# Designing a minibinder for a Ligilactobacillus ATP-binding cassette domain-containing protein

Target sequence: MTRTLIEVRGLTKSYGKQLVFQDLNLAIQEHSLTTIYGPSGVGKTTLLKIMGGLATYQAGNVLFNGQVVPAKGARATSYRREHLAYVFQDYGLLEEQTIAANLKIALAYQKLTKKEKNLKMNEALKQVGLSYRLKTKVKLLSGGEKQRVALARALLAKGELVLADEPTGSLDLNLRNQVAELFIKLRFLGKTVVIVSHDPYFKEISDQVIELK

Starting binder: MKRTLITVRLPAEAFEEFKEEFGGVLAVTPEDGEVTIEEEDGYYTVRLRLEDGSVVPSGPLPSAEDADELSVKILAFLYYAQLPPDSYEVVVEE

All structures and outcomes here are computed predictions, and none has been tested by experiment.

## The second helix and its neighbors

Variant 1 makes the swap Q82->G, and the predicted effect is positive. In a loop just past the binder's second helix, Q82 rests against target L54, R80, Y86 and F88, whereas glycine only grazes this patch. Binder Y79 now packs on target Y86 and F88, so removing a polar side chain may let the ring settle against these aromatics. The swap is carried forward.

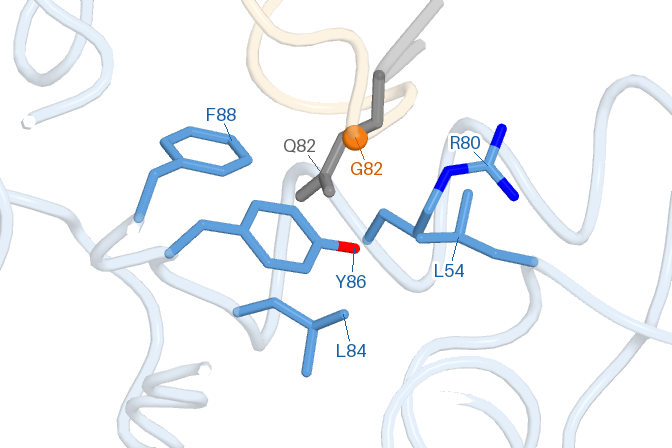
Q82->G near target L54, R80, Y86 and F88, with the old side chain gray, the new one orange and target residues blue. Each close-up shows one of several predicted models, with close polar atoms joined by dashes; only those that persist from model to model count as bonds in the text.

Variant 2 combines L75->Y + A76->S + F77->D + A81->F in the second helix, with a negative predicted effect. Binder Y75 keeps leucine's partners, S76 adds a hydrogen bond to the target's I105 backbone, D77 pairs with target R81, and F81 meets target L54. However, the binder shifts, and its E17 and E21 lose polar links. The new contacts may come at the expense of overall fit.

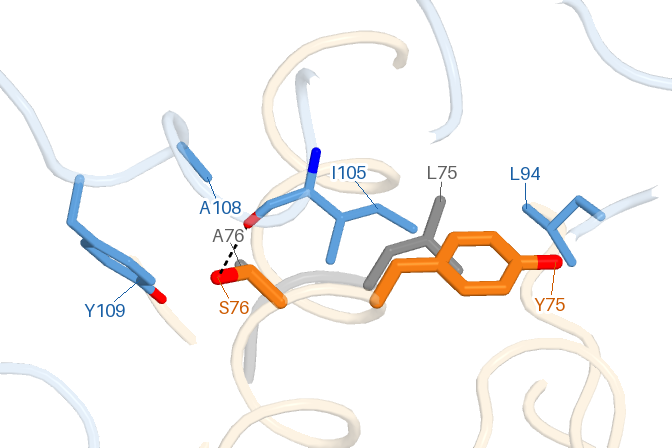
A76->S and L75->Y beside target L94, I105, A108 and Y109.

For variant 3, E17->R + E21->D + V72->N + A76->V, the predicted effect is strongly negative. The binder can no longer be placed reliably, so its new contacts are unknown. Arginine may be repelled by target R80, previously E17's salt-bridge partner, and valine may crowd target I105 and Y109, but neither swap is tested alone.

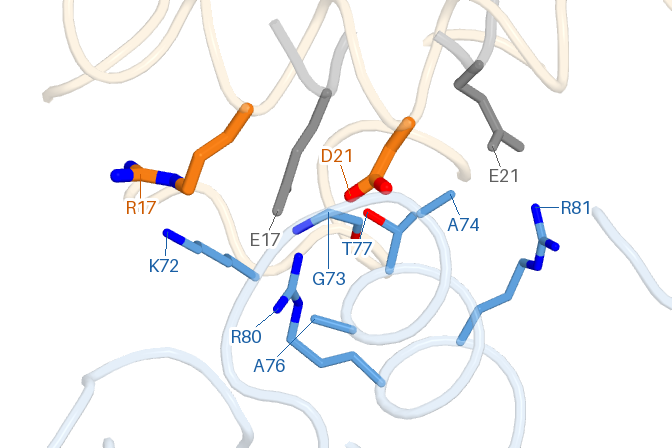
E17->R and E21->D, overlaid on the earlier pose, near target G73, T77, R80 and R81.

Variant 4, Y80->A, has a large negative predicted effect. Binder Y80 lies against target R80, R81 and Y109. Alanine keeps the backbone hydrogen bond and some packing with R80 but loses the other partners, while binder A76 parts from target I105. The broad ring probably supplies surface that a methyl group cannot replace.

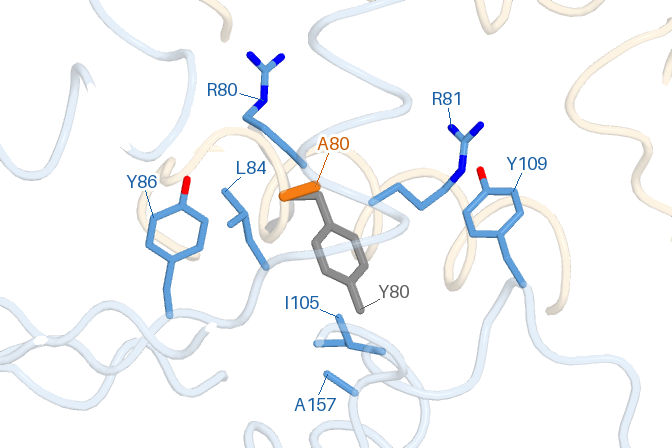
Y80->A among target R80, R81, I105 and Y109.

## The edges of the interface

With I37->Q + Y44->V + V72->I, variant 5 gives a positive predicted effect. Binder positions 37 and 44 lie in strands and make no lasting target contact. In the second helix, V72 packs on target K104, and the larger isoleucine also reaches A101. That extra nonpolar contact is a plausible cause, although the strand swaps may contribute. All three enter the best design so far.

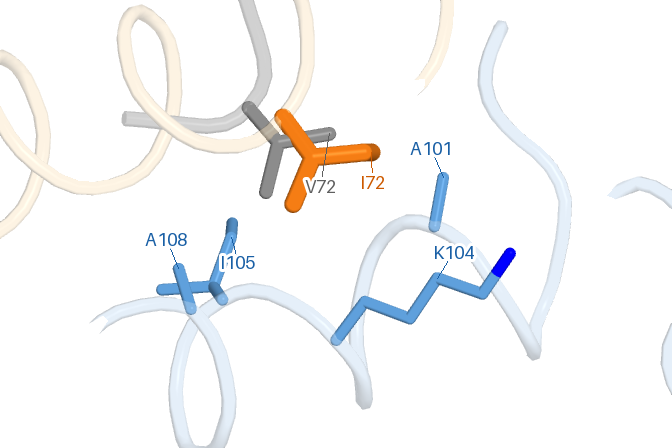
V72->I beside target A101, K104, I105 and A108.

The predicted effect of variant 6, E20->W, is essentially neutral. In the binder's first helix, E20 only brushes target A74, and tryptophan finds no stable partner. Bulk seems to offer little at this margin, and E20 stays.

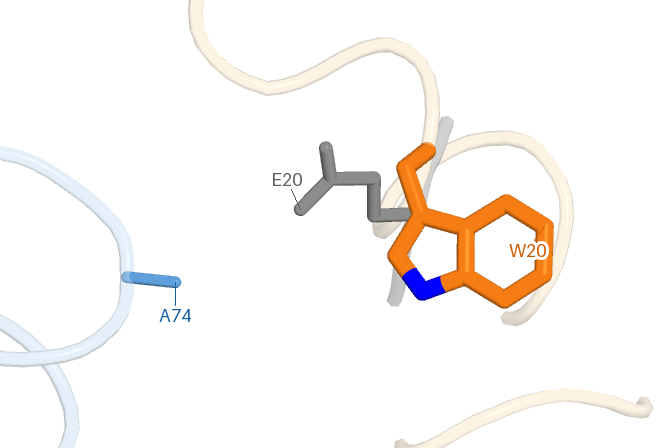
E20->W near target A74.

Variant 7 introduces T29->D + V46->I + D68->E + E69->D, and its predicted effect is positive. Binder E68, early in the second helix, forms a salt bridge with target K104 that the shorter aspartate does not. Position 69 still just grazes target K117, positions 29 and 46 remain out of contact, and binder P62 gains packing on target Y109. Glutamate's reach may explain the gain, though it is not isolated. All four swaps are kept.

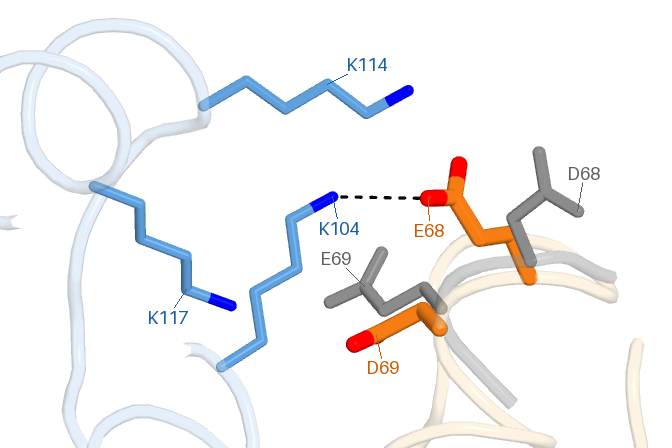
D68->E and E69->D near target K104, K114 and K117.

## The nonpolar center and its flanks

A negative predicted effect follows E17->I + E65->A + L75->A + A81->V in variant 8. Binder L75 spans target L94 and I105, while alanine reaches only I105. Isoleucine at 17 loses glutamate's hydrogen bond to target T77, and binder D66 loses its salt bridge to target K114. Both thinner packing and weaker polar attachment could contribute.

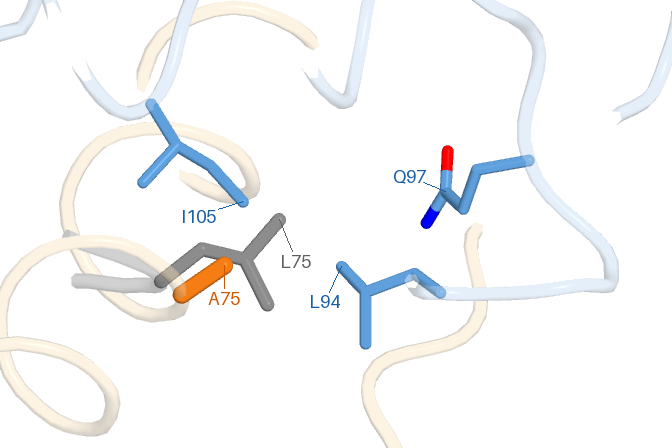
L75->A facing target L94, Q97 and I105.

In variant 9, I72->T + Y79->M + A81->G, the predicted effect is negative. Binder M79 preserves tyrosine's packing on target I105 and R153, but has no hydroxyl to bond to the target's Y86 backbone. Binder T72 trades target A101 for A108, and G81 loses the backbone hydrogen bond to target R80. These lost bonds may matter, though the swaps cannot be judged separately.

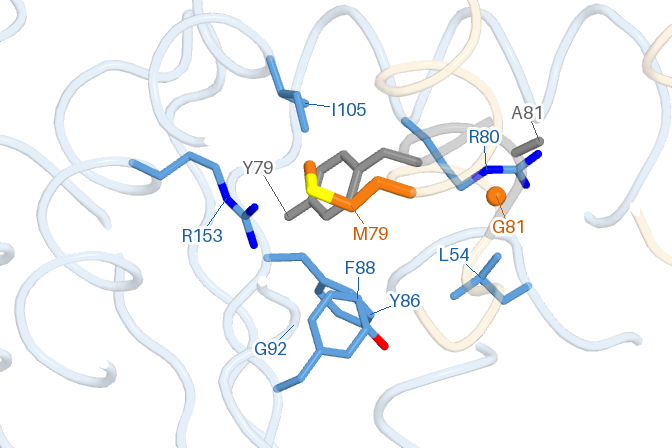
Y79->M and A81->G near target R80, Y86, F88, I105 and R153.

Variant 10 carries E17->S + K73->P + F77->M + Y79->Q, and the predicted effect is sharply negative. Binder Q79 hydrogen-bonds to target R153 instead of the Y86 backbone. Binder positions 17 and 73 lose their contacts, M77 remains marginal, and the binder shifts on the target. Proline lacks the amide hydrogen a helix needs, so it may distort the main contact helix.

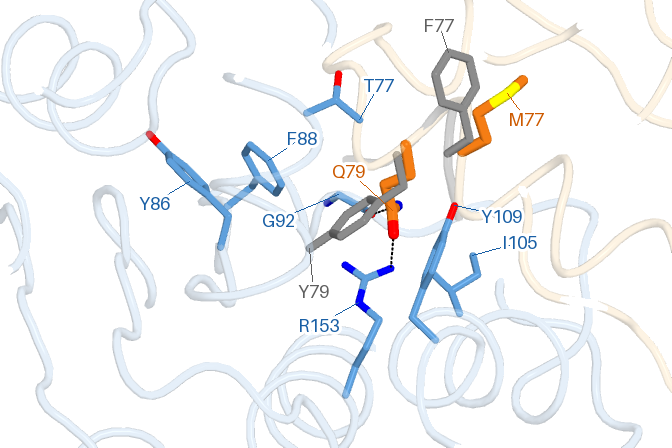
Y79->Q and F77->M near target T77, Y86, I105, Y109 and R153.

On its own, K73->E gives variant 11 a negative predicted effect. Binder K73 packs on target A108 and hydrogen-bonds through its backbone to Y109, while glutamate holds neither contact. Binder E17 also loses its contacts. Lysine's long hydrocarbon stem probably suits this surface better than a carboxylate.

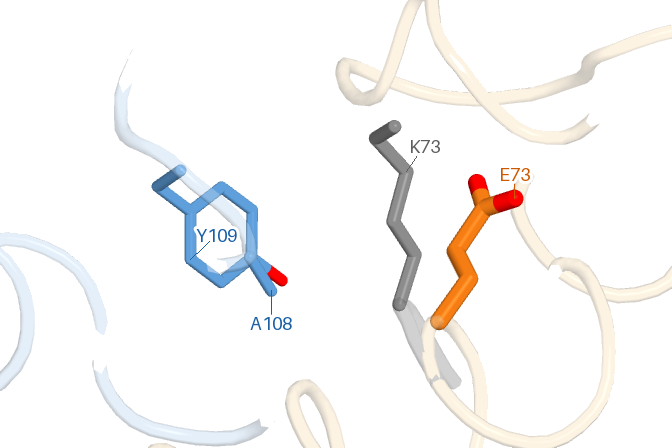
K73->E beside target A108 and Y109.

Variant 12, E17->D + P62->S + I72->L + K73->I, is strongly negative in its predicted effect. Binder I73 keeps the bond to target Y109, but D17 no longer bonds to T77, S62 leaves Y109, and L72 exchanges A101 for A108. Binder E68 also loses its salt bridge, and L75 leaves target I105. Even conservative swaps may together disturb a close fit.

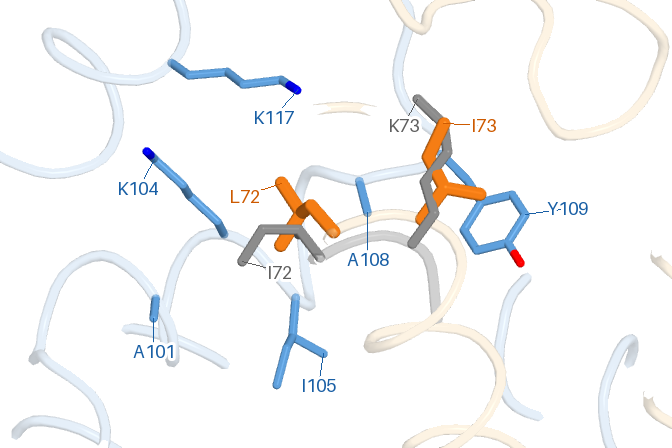
I72->L and K73->I near target A101, K104, A108 and Y109.

For E17->L + K73->I + A76->P + P85->N, variant 13, the predicted effect is heavily negative. No dependable binding arrangement emerges. Beforehand, binder A76 sits against target I105 and Y109, and loop residue P85 against target G92. A proline at 76 could disrupt the helix at the center of the interface, but the cause remains uncertain.

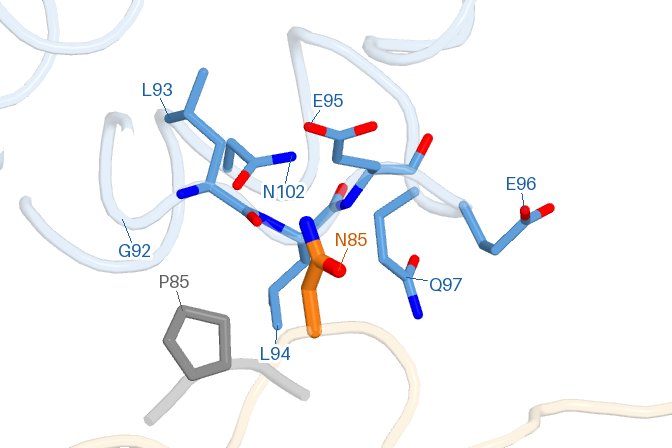
P85->N, overlaid on the earlier pose, near target G92, L93 and L94.

Variant 14 tests L75->E, with a negative predicted effect. Glutamate still touches target L94 and I105, while binder P62 and I72 lose contact with target Y109 and A101, respectively. Placing a charge against nonpolar side chains probably costs favorable interactions with water and returns little.

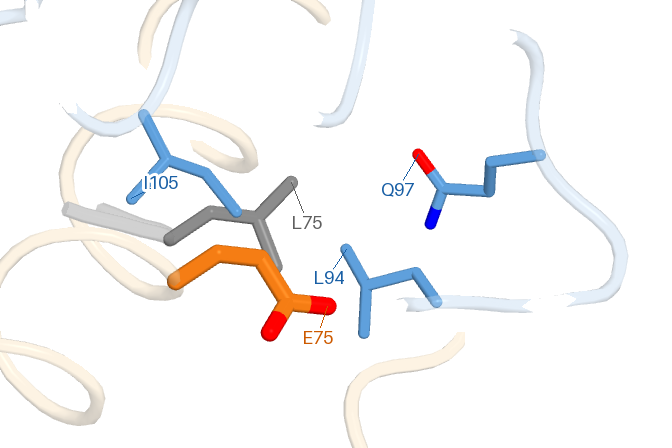
L75->E facing target L94, Q97 and I105.

The predicted effect of A81->N in variant 15 is negative. Like alanine, binder N81 hydrogen-bonds to target R80. Binder E17 and E21 gain salt bridges to target R80 and R81, while P62 loses target Y109 and D66 loses target K114. This exchange does not clearly explain the result, but added salt bridges evidently do not guarantee improvement.

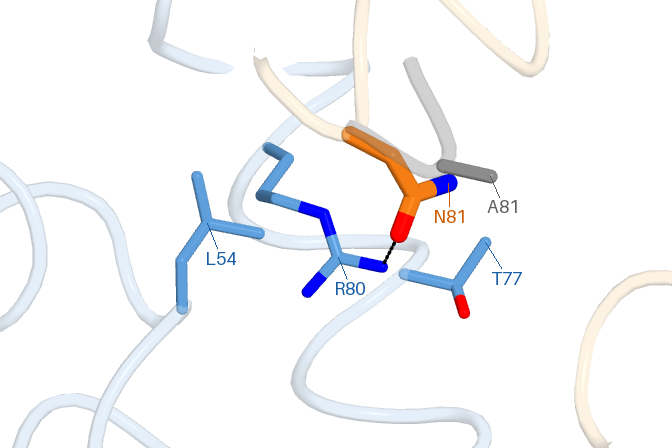
A81->N near target L54, T77 and R80.

## What the target asks of a binder

The best design overall is variant 7, which includes the swaps of variants 1 and 5. It is predicted to be far better than the start, with a confidently modelled interface.

Final binder: MKRTLITVRLPAEAFEEFKEEFGGVLAVDPEDGEVTQEEEDGYVTIRLRLEDGSVVPSGPLPSAEDAEDLSIKILAFLYYAGLPPDSYEVVVEE

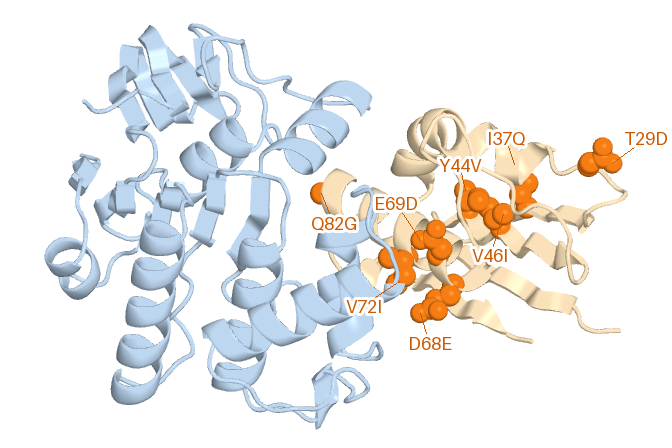
The final complex, with the target pale blue, the binder pale orange and side chains that differ from the start as orange spheres.

The predictions favor an unbroken binder helix against target L94, I105 and Y109. Single swaps give the clearest support for a large aromatic at binder position 80, nonpolar leucine over glutamate at 75, lysine over glutamate at 73, alanine over asparagine at 81, and glycine over glutamine at 82.

Combined swaps suggest, less firmly, isoleucine at 72, small alanine at 76, and tyrosine at 79 to bond to the target's Y86 backbone. Around this center, the favored design places acidic D66 and E68 opposite target K114 and K104, E17 beside target T77, and P62 against target Y109.

The predictions argue against trimming Y80, putting negative charge at 73 or 75 and, more tentatively, introducing proline into the contact helix.